# Fitting a minibinder to a thioredoxin-related protein

How do you grip a surface that is both greasy and charged? This site on a thioredoxin-related protein from Trichomonas vaginalis mixes methionine, isoleucine and proline with basic and acidic side chains. A binder must cover the nonpolar parts without stranding the charges.

The target: MNVAHPSVIKFNGSLKDLSSLIHSHDGLTVLDIDASWCPCCRRISKMLPIFAKEHPDVQIIRVDGDINPEIKTYFGVEHIPSLKFIKSNKHLDPIDTIVGVDIPLIKEKLLLHR

The starting minibinder, 94 residues long: VRRRRARRRRRRAERREFRRRRRRGELNEDDLIYFLFVFLHDLEYEYARRGGREEFREIERRVDRLIFDNEEINEEEIEELAEEIDEILRELEA

Computed backbone of the complex, before any changes:
Amino acid sequence: MNVAHPSVIKFNGSLKDLSSLIHSHDGLTVLDIDASWCPCCRRISKMLPIFAKEHPDVQIIRVDGDINPEIKTYFGVEHIPSLKFIKSNKHLDPIDTIVGVDIPLIKEKLLLHR
Amino acid sequence: VRRRRARRRRRRAERREFRRRRRRGELNEDDLIYFLFVFLHDLEYEYARRGGREEFREIERRVDRLIFDNEEINEEEIEELAEEIDEILRELEA
Repeated sequence: MNVAHPSVIKFNGSLKDLSSLIHSHDGLTVLDIDASWCPCCRRISKMLPIFAKEHPDVQIIRVDGDINPEIKTYFGVEHIPSLKFIKSNKHLDPIDTIVGVDIPLIKEKLLLHR
Repeated sequence: VRRRRARRRRRRAERREFRRRRRRGELNEDDLIYFLFVFLHDLEYEYARRGGREEFREIERRVDRLIFDNEEINEEEIEELAEEIDEILRELEA
């Protein structure tokens, strides 16, 4: 079930369903792969709606990697939180990745890739 | 070395912007959360380099309690803690 907050999507599902969601958006998608047990992930989760308000044309998706292990494995995530910057097209190849709670770098990359 | 200098310039610019907007009363709740987390990130970097992870964890717990443990965000307390972290960062850079 999608969260009621329209600017940040909590995704559960297959990699194929995630690909369809990303492809349906014309522009930048930021994919946050995280986990509920991760304290640093809370701060990222708090910042994501704030970034979404600042960048309304950016799609922001959160995926719990323990609930969705196929997605975590596909993106080769070793350390969380991991933010994948993905432009809409035929492939799920991130154009950039940020690992950890680097808020200034996330802001910089949002401005760079939007 | 170039990345380190660029990082320092961005950090100082962020702190100057925070102080400028504070003087003008131009900090809403989202702004305060943003600056608090940015300053906390910068503090973590400094303590990782210098030692002092216990000092960082204490401040980190205070930040997390303020943001996540209250029903409503207390903007005055956020502003005060951001000012405290800004001061620590200035002392570490001196």

All structures and outcomes here come from computation, not experiment. Each mutant carries several swaps in the binder and is compared with the parent, the best design so far.

## Alanine in place of Arg10, lysine in place of Glu60, proline in place of Phe68

What do these swaps in helices 1 and 3 do? The mutant ranks far lower. The binder's Glu60 and Asp64 salt bridges to target Arg43 disappear. Phe68 lay against target Arg42, Arg43 and Lys46, whereas proline, a poor helix former, only grazes Lys46.

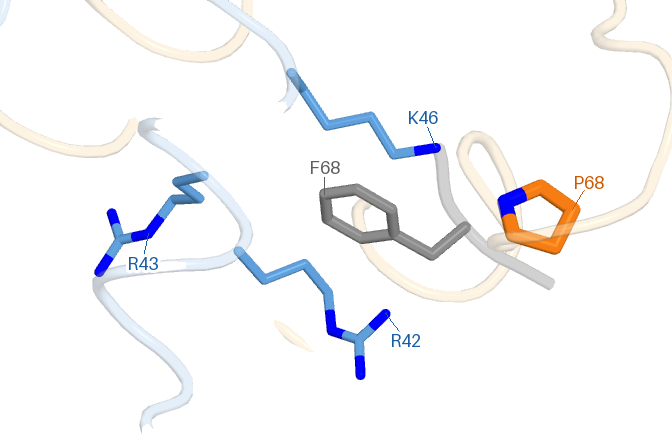
Proline in place of Phe68 near target Arg42, Arg43 and Lys46, with the old side chain gray, the new orange and the target blue. The close-ups each come from a single predicted structure, whose polar contacts are dashed; a bond that most other predictions lack is treated as absent in the text.

## Glutamine in place of Asp30, isoleucine in place of Phe37, arginine in place of His41

How does helix 2 take these changes? Binding is predicted to weaken sharply. Glutamine loses Asp30's salt bridge to target Lys53. Phe37 spanned target Arg43, Lys46 and Met47, but isoleucine reaches only Met47. Arginine trades a hydrogen bond with target Asp102 for one to the Val101 backbone.

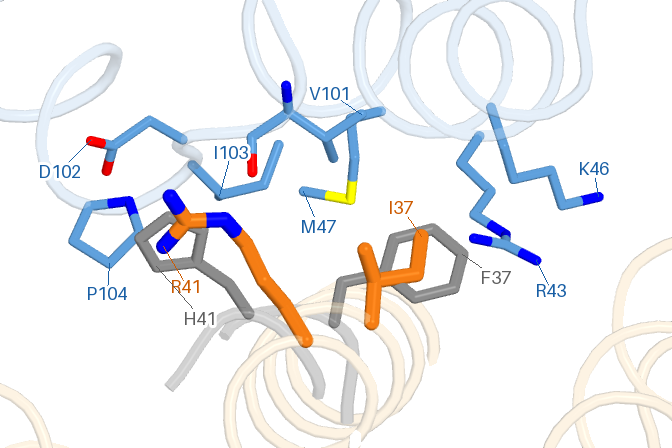
Isoleucine in place of Phe37 and arginine in place of His41, with target Arg43, Lys46, Met47 and Val101 to Pro104.

## Methionine in place of Tyr34, arginine in place of Gly52

What follows from one helix swap and one loop swap? The rank is essentially unchanged, so the parent stays. Tyr34 touched target Met47, Ile103 and Lys107, hydrogen bonding to the last. Methionine keeps only Met47, and position 52 makes no lasting contact. The contacts do not explain why this costs nothing.

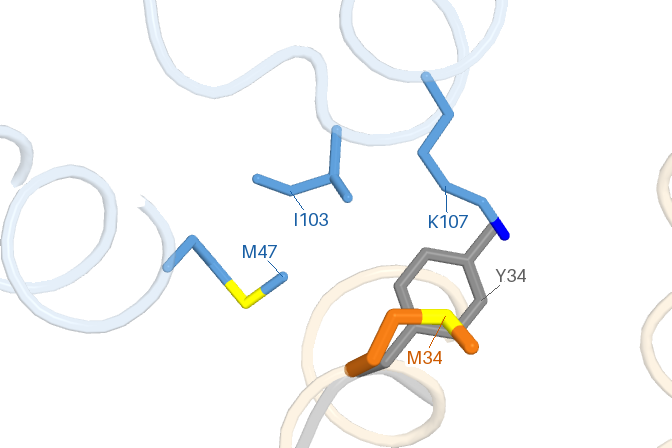
Methionine in place of Tyr34, with target Met47, Ile103 and Lys107.

## Asparagine in place of Leu36, isoleucine in place of Val38, glutamate in place of His41

Where does this trio land? It ranks higher and becomes the parent. Isoleucine, like valine, rests on target Ile103 and Pro104, while position 36 stays off the interface. Glutamate hydrogen bonds to the target's Ile103 backbone despite nearing the like-charged Asp102, which binder Arg10 now pairs with. No single swap can claim the gain.

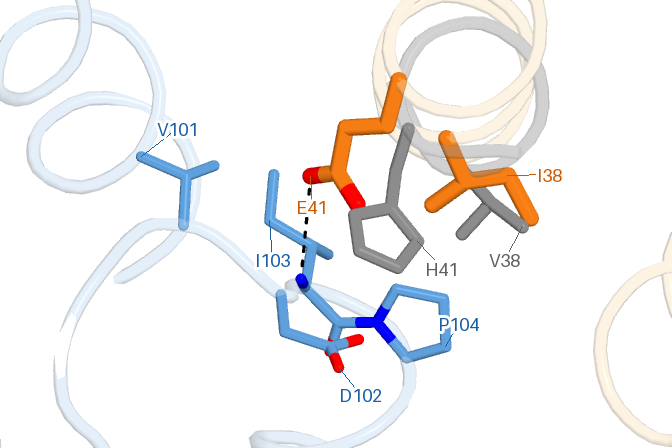
Glutamate in place of His41 and isoleucine in place of Val38, with target Val101 to Pro104.

## Leucine in place of Glu41, leucine in place of Asp64

What happens when two acids turn nonpolar? Predicted binding weakens, and the binder docks differently. Leu41 merely brushes target Ile50, Glu54 and Lys107, while Leu64 leaves target Arg43 for Ile103 and Pro104. The acids may have helped set the orientation.

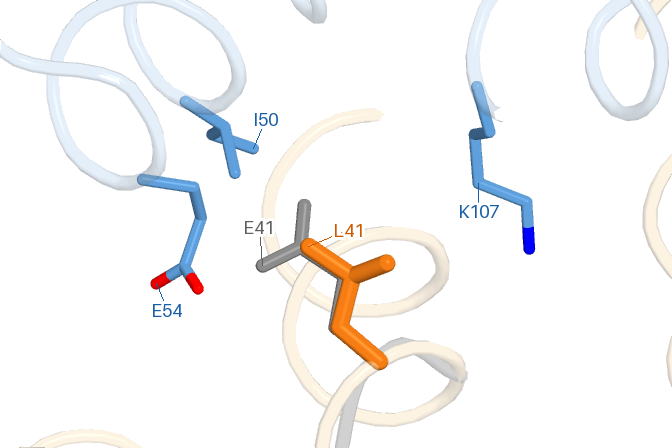
Leucine in place of Glu41 near target Ile50, Glu54 and Lys107, with the old binder laid onto the new pose.

## Glutamine in place of Arg10, asparagine in place of Tyr34, serine in place of Asp64

How do neutral polar residues fare? This mutant ranks far lower, with no reliable docking. The swaps remove the charges that paired with target Asp102, Glu108 and Arg43, and the ring that covered Met47 and Ile103. Any of these losses could matter.

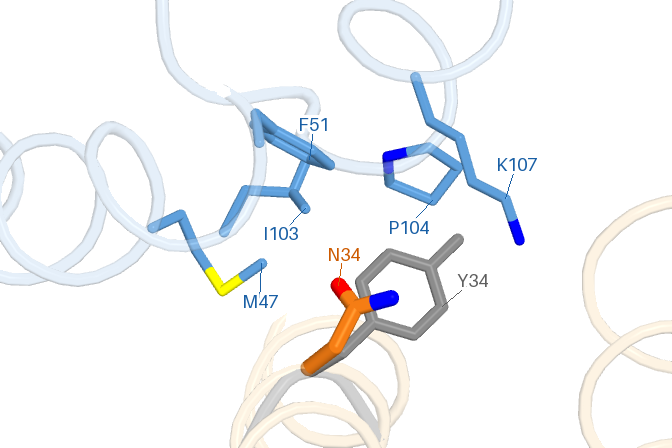
Asparagine in place of Tyr34, laid onto the parent's pose, with target Met47, Phe51, Ile103, Pro104 and Lys107.

## Lysine in place of Tyr34, tryptophan in place of Phe37

What comes of replacing these two rings? The rank falls steeply, and the binder's placement is uncertain. Both rings lay on target Met47 and Ile103. Lysine would bring positive charge near target Lys107, and tryptophan may be too bulky.

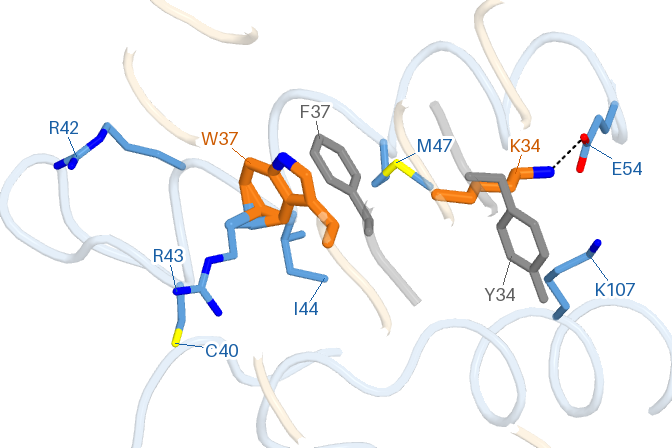
Tryptophan in place of Phe37 and lysine in place of Tyr34, with target Cys40, Arg42, Arg43, Ile44, Met47, Glu54 and Lys107.

## Leucine in place of Ile33, arginine in place of Glu41

How does an isomer paired with a charge reversal perform? It ranks lower. Leucine keeps target Lys46 but loses Ile50. Arginine bonds to the target's Val101 backbone, while binder Arg10 and Glu14 lose their salt bridges to Asp102, Glu108 and Lys107. Perhaps the new arginine disturbs helix 1.

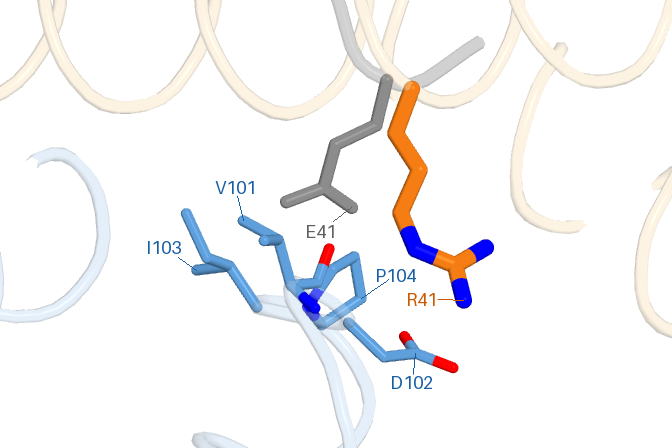
Arginine in place of Glu41, with target Val101 to Pro104.

## Methionine in place of Tyr34, alanine in place of Arg65

What does methionine do with this partner? The pair is predicted to strengthen binding and is carried forward as the parent. This time methionine matches tyrosine's reach across target Met47, Ile103 and Lys107, and binder Glu14 settles onto Pro104, though Glu41 loses its backbone hydrogen bond. Position 65 has no steady contact, and the source of the gain remains unclear.

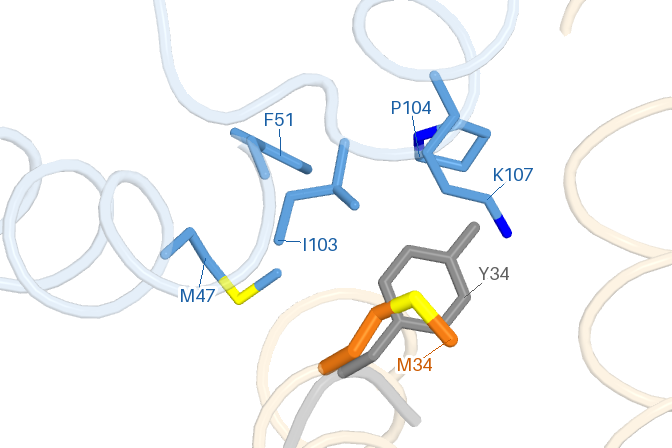
Methionine in place of Tyr34, with target Met47, Phe51, Ile103, Pro104 and Lys107.

## Lysine in place of Arg11, aspartate in place of Glu41, arginine in place of Phe68

What if two swaps conserve charge and another adds one? The mutant ranks far lower. Lysine loses Arg11's salt bridge to target Asp102, and aspartate hardly reaches the target. Arginine gives up Phe68's packing on target Arg42, Arg43 and Lys46, plausibly repelled by them.

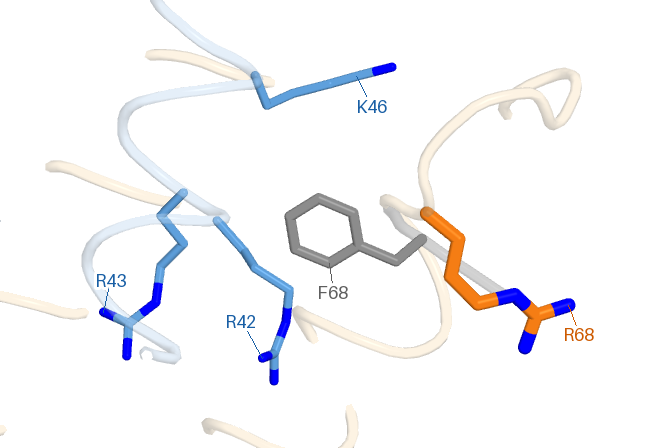
Arginine in place of Phe68, with target Arg42, Arg43 and Lys46.

## Valine in place of Ile38, tryptophan in place of Phe68

What results from shrinking one side chain and enlarging another? Binding is predicted to weaken. Both keep their target partners, but binder Met34 shifts from Lys107 toward Ile50 and Phe51, and binder Asp31 nears the like-charged Glu54. The fit may be subtly displaced.

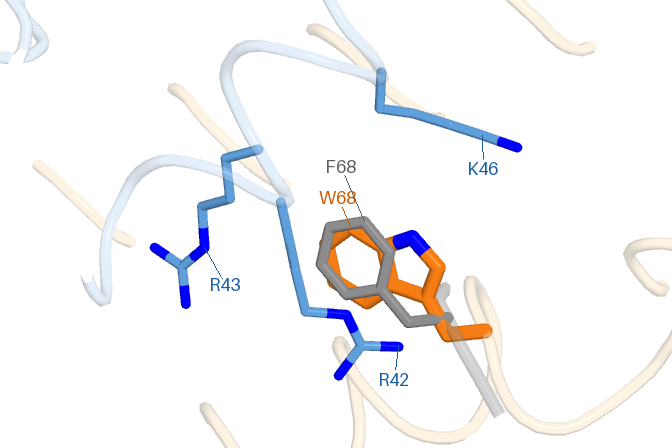
Tryptophan in place of Phe68, with target Arg42, Arg43 and Lys46.

## Glutamate in place of Arg11, phenylalanine in place of Leu40

How do a reversed charge and an added ring combine? They rank far lower. Arg11 paired with target Asp102 and lay on Pro104; glutamate does neither, as expected of an acid facing an acid. Phenylalanine gains packing on target Arg43, but binder Glu60 loses its own.

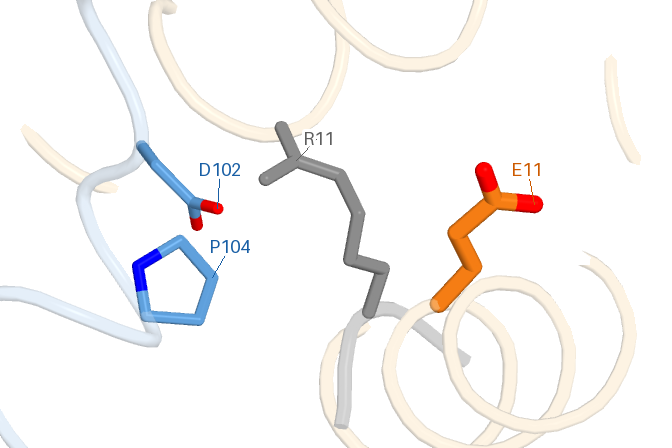
Glutamate in place of Arg11, with target Asp102 and Pro104.

## Arginine in place of Glu41, glutamate in place of Asp64

What do longer charged side chains bring? Predicted binding weakens greatly. Arginine does form a salt bridge with target Asp102, and glutamate reaches Arg42 as well as Arg43. Yet binder Arg11 loses Asp102 and Pro104, and Arg10 loses Glu108. The new bridges seem to come at helix 1's expense.

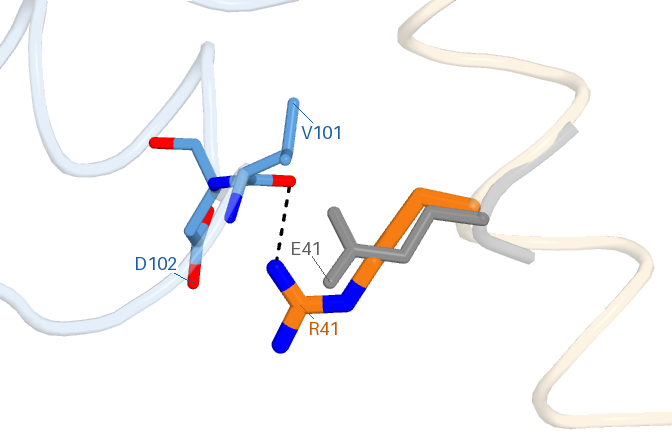
Arginine in place of Glu41, with target Val101 and Asp102.

## Lysine in place of Glu60, tryptophan in place of Phe68

How does helix 3 respond to this pair? The mutant ranks far lower and finds no dependable position. Tryptophan allowed docking earlier, so suspicion falls on lysine, which puts a positive charge where Glu60 paired with target Arg43.

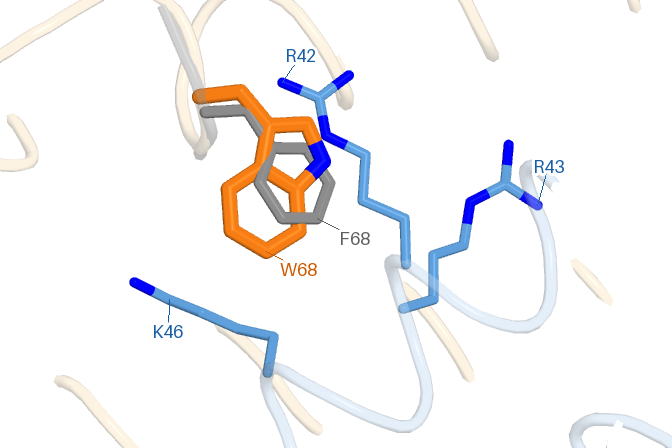
Tryptophan in place of Phe68, laid onto the parent's pose, with target Arg42, Arg43 and Lys46.

## Leucine in place of Phe37, phenylalanine in place of Leu40

What if the ring moves one turn along? The design ranks lower. Leucine lets go of target Arg43. The new phenylalanine and binder Glu44 engage it, but Glu60 loses its hold there, so the exchange apparently falls short.

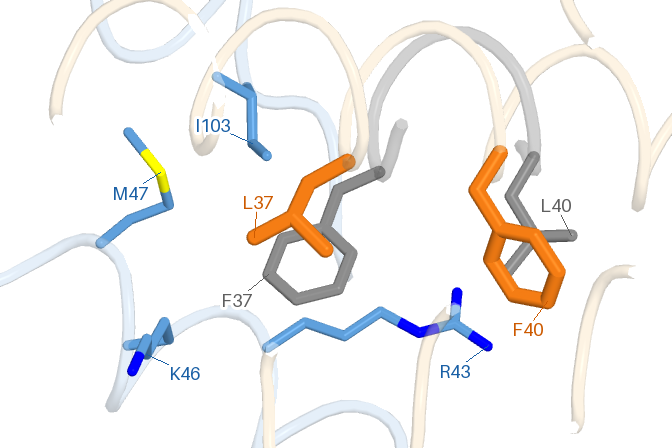
Leucine in place of Phe37 and phenylalanine in place of Leu40, with target Arg43, Lys46, Met47 and Ile103.

## Serine in place of Glu14, valine in place of Ile38, lysine in place of Asp64

What does a swap in each helix do? The rank drops sharply, with no trustworthy docking. Serine removes the acid that paired with target Lys107, and lysine would confront Arg43 with like charge. Both seem costlier than trimming isoleucine.

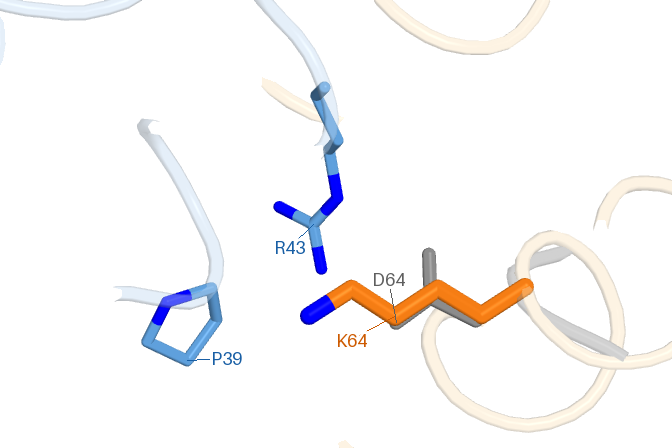
Lysine in place of Asp64, laid onto the parent's pose, with target Pro39 and Arg43.

## Isoleucine in place of Asp30, valine in place of Ile67

How do these branched side chains fare? They are predicted to weaken binding. Valine still meets target Lys46. Isoleucine keeps Asp30's contact with target Ile50 but cannot pair with Lys53, a likely cost, and binder Ile33 slips off Ile50.

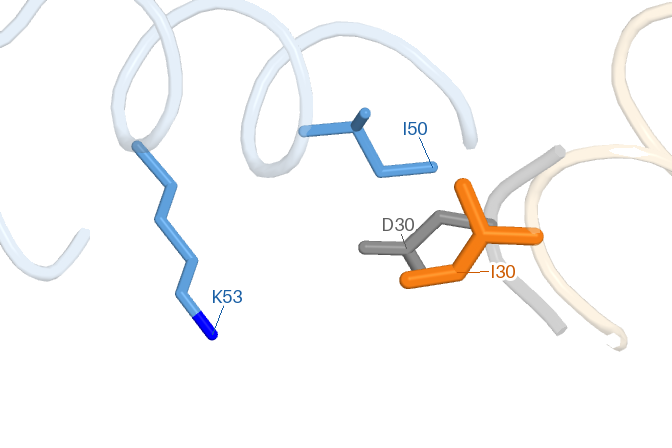
Isoleucine in place of Asp30, with target Ile50 and Lys53.

## Tyrosine in place of Met34, leucine in place of Phe37

What happens when one ring returns and another goes? This mutant ranks lower. Tyrosine keeps methionine's partners, but leucine loses target Lys46, and binder Glu14 leaves Pro104. As before, an aliphatic residue at 37 covers less than phenylalanine.

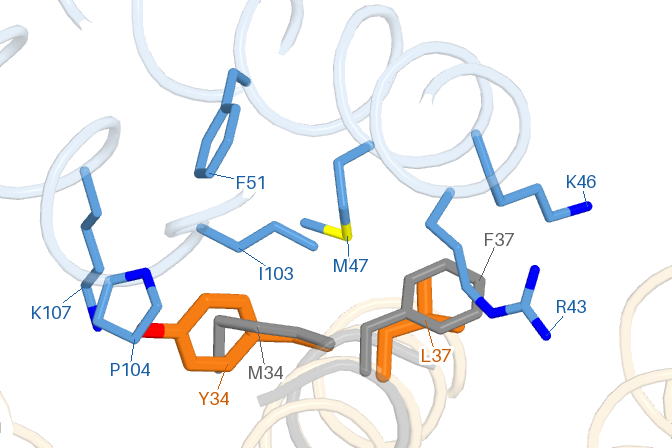
Leucine in place of Phe37 and tyrosine in place of Met34, with target Arg43, Lys46, Met47, Phe51, Ile103, Pro104 and Lys107.

## Tyrosine in place of Asp30, arginine in place of Ile33, tyrosine in place of Asp64

What do bulkier residues do here? They rank far lower, leaving the binder without a convincing placement. The acids that paired with target Lys53 and Arg43 are gone, and arginine would put a positive charge against Lys46.

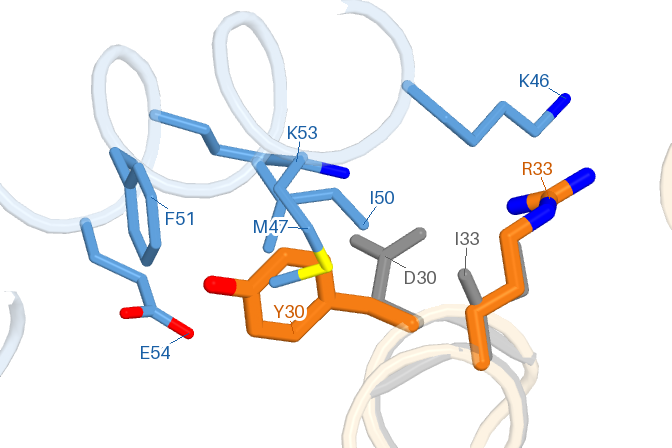
Tyrosine in place of Asp30 and arginine in place of Ile33, laid onto the parent's pose, with target Lys46, Met47, Ile50, Phe51, Lys53 and Glu54.

## What this target wants

The best design ranks higher than the start and has a confidently predicted interface. It carries the new Met34, Asn36, Ile38, Glu41 and Ala65.

Its sequence: VRRRRARRRRRRAERREFRRRRRRGELNEDDLIMFNFIFLEDLEYEYARRGGREEFREIERRVDALIFDNEEINEEEIEELAEEIDEILRELEA

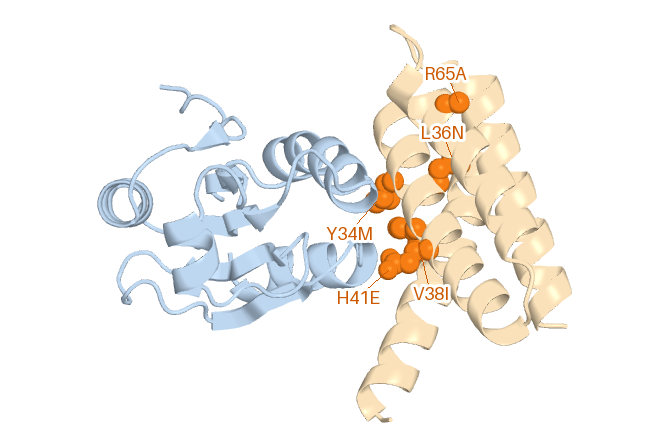
The final complex, target pale blue and binder pale orange, with side chains that differ from the start as orange spheres.

The predictions favor a nonpolar center on the binder: Ile33, Met34, Phe37 and Ile38 over the target's Met47, Ile50, Ile103 and Pro104. Phe37 and Phe68, helped by Ile67, also cover the target's long basic side chains between Arg42 and Lys46.

Around that center they favor matched charges. Binder Asp30 faces target Lys53, Glu60 and Asp64 face Arg43, and Glu14 faces Lys107. Binder Arg7 and Arg11 meet target Asp102, and Arg10 meets Glu108. At binder position 41, designs with glutamate are preferred despite the nearby Asp102.

Because swaps always came together, the warnings are inferences. The predictions argue against removing or reversing those charges, putting polar residues at 34, replacing either phenylalanine, or adding an arginine at 41 that competes with helix 1.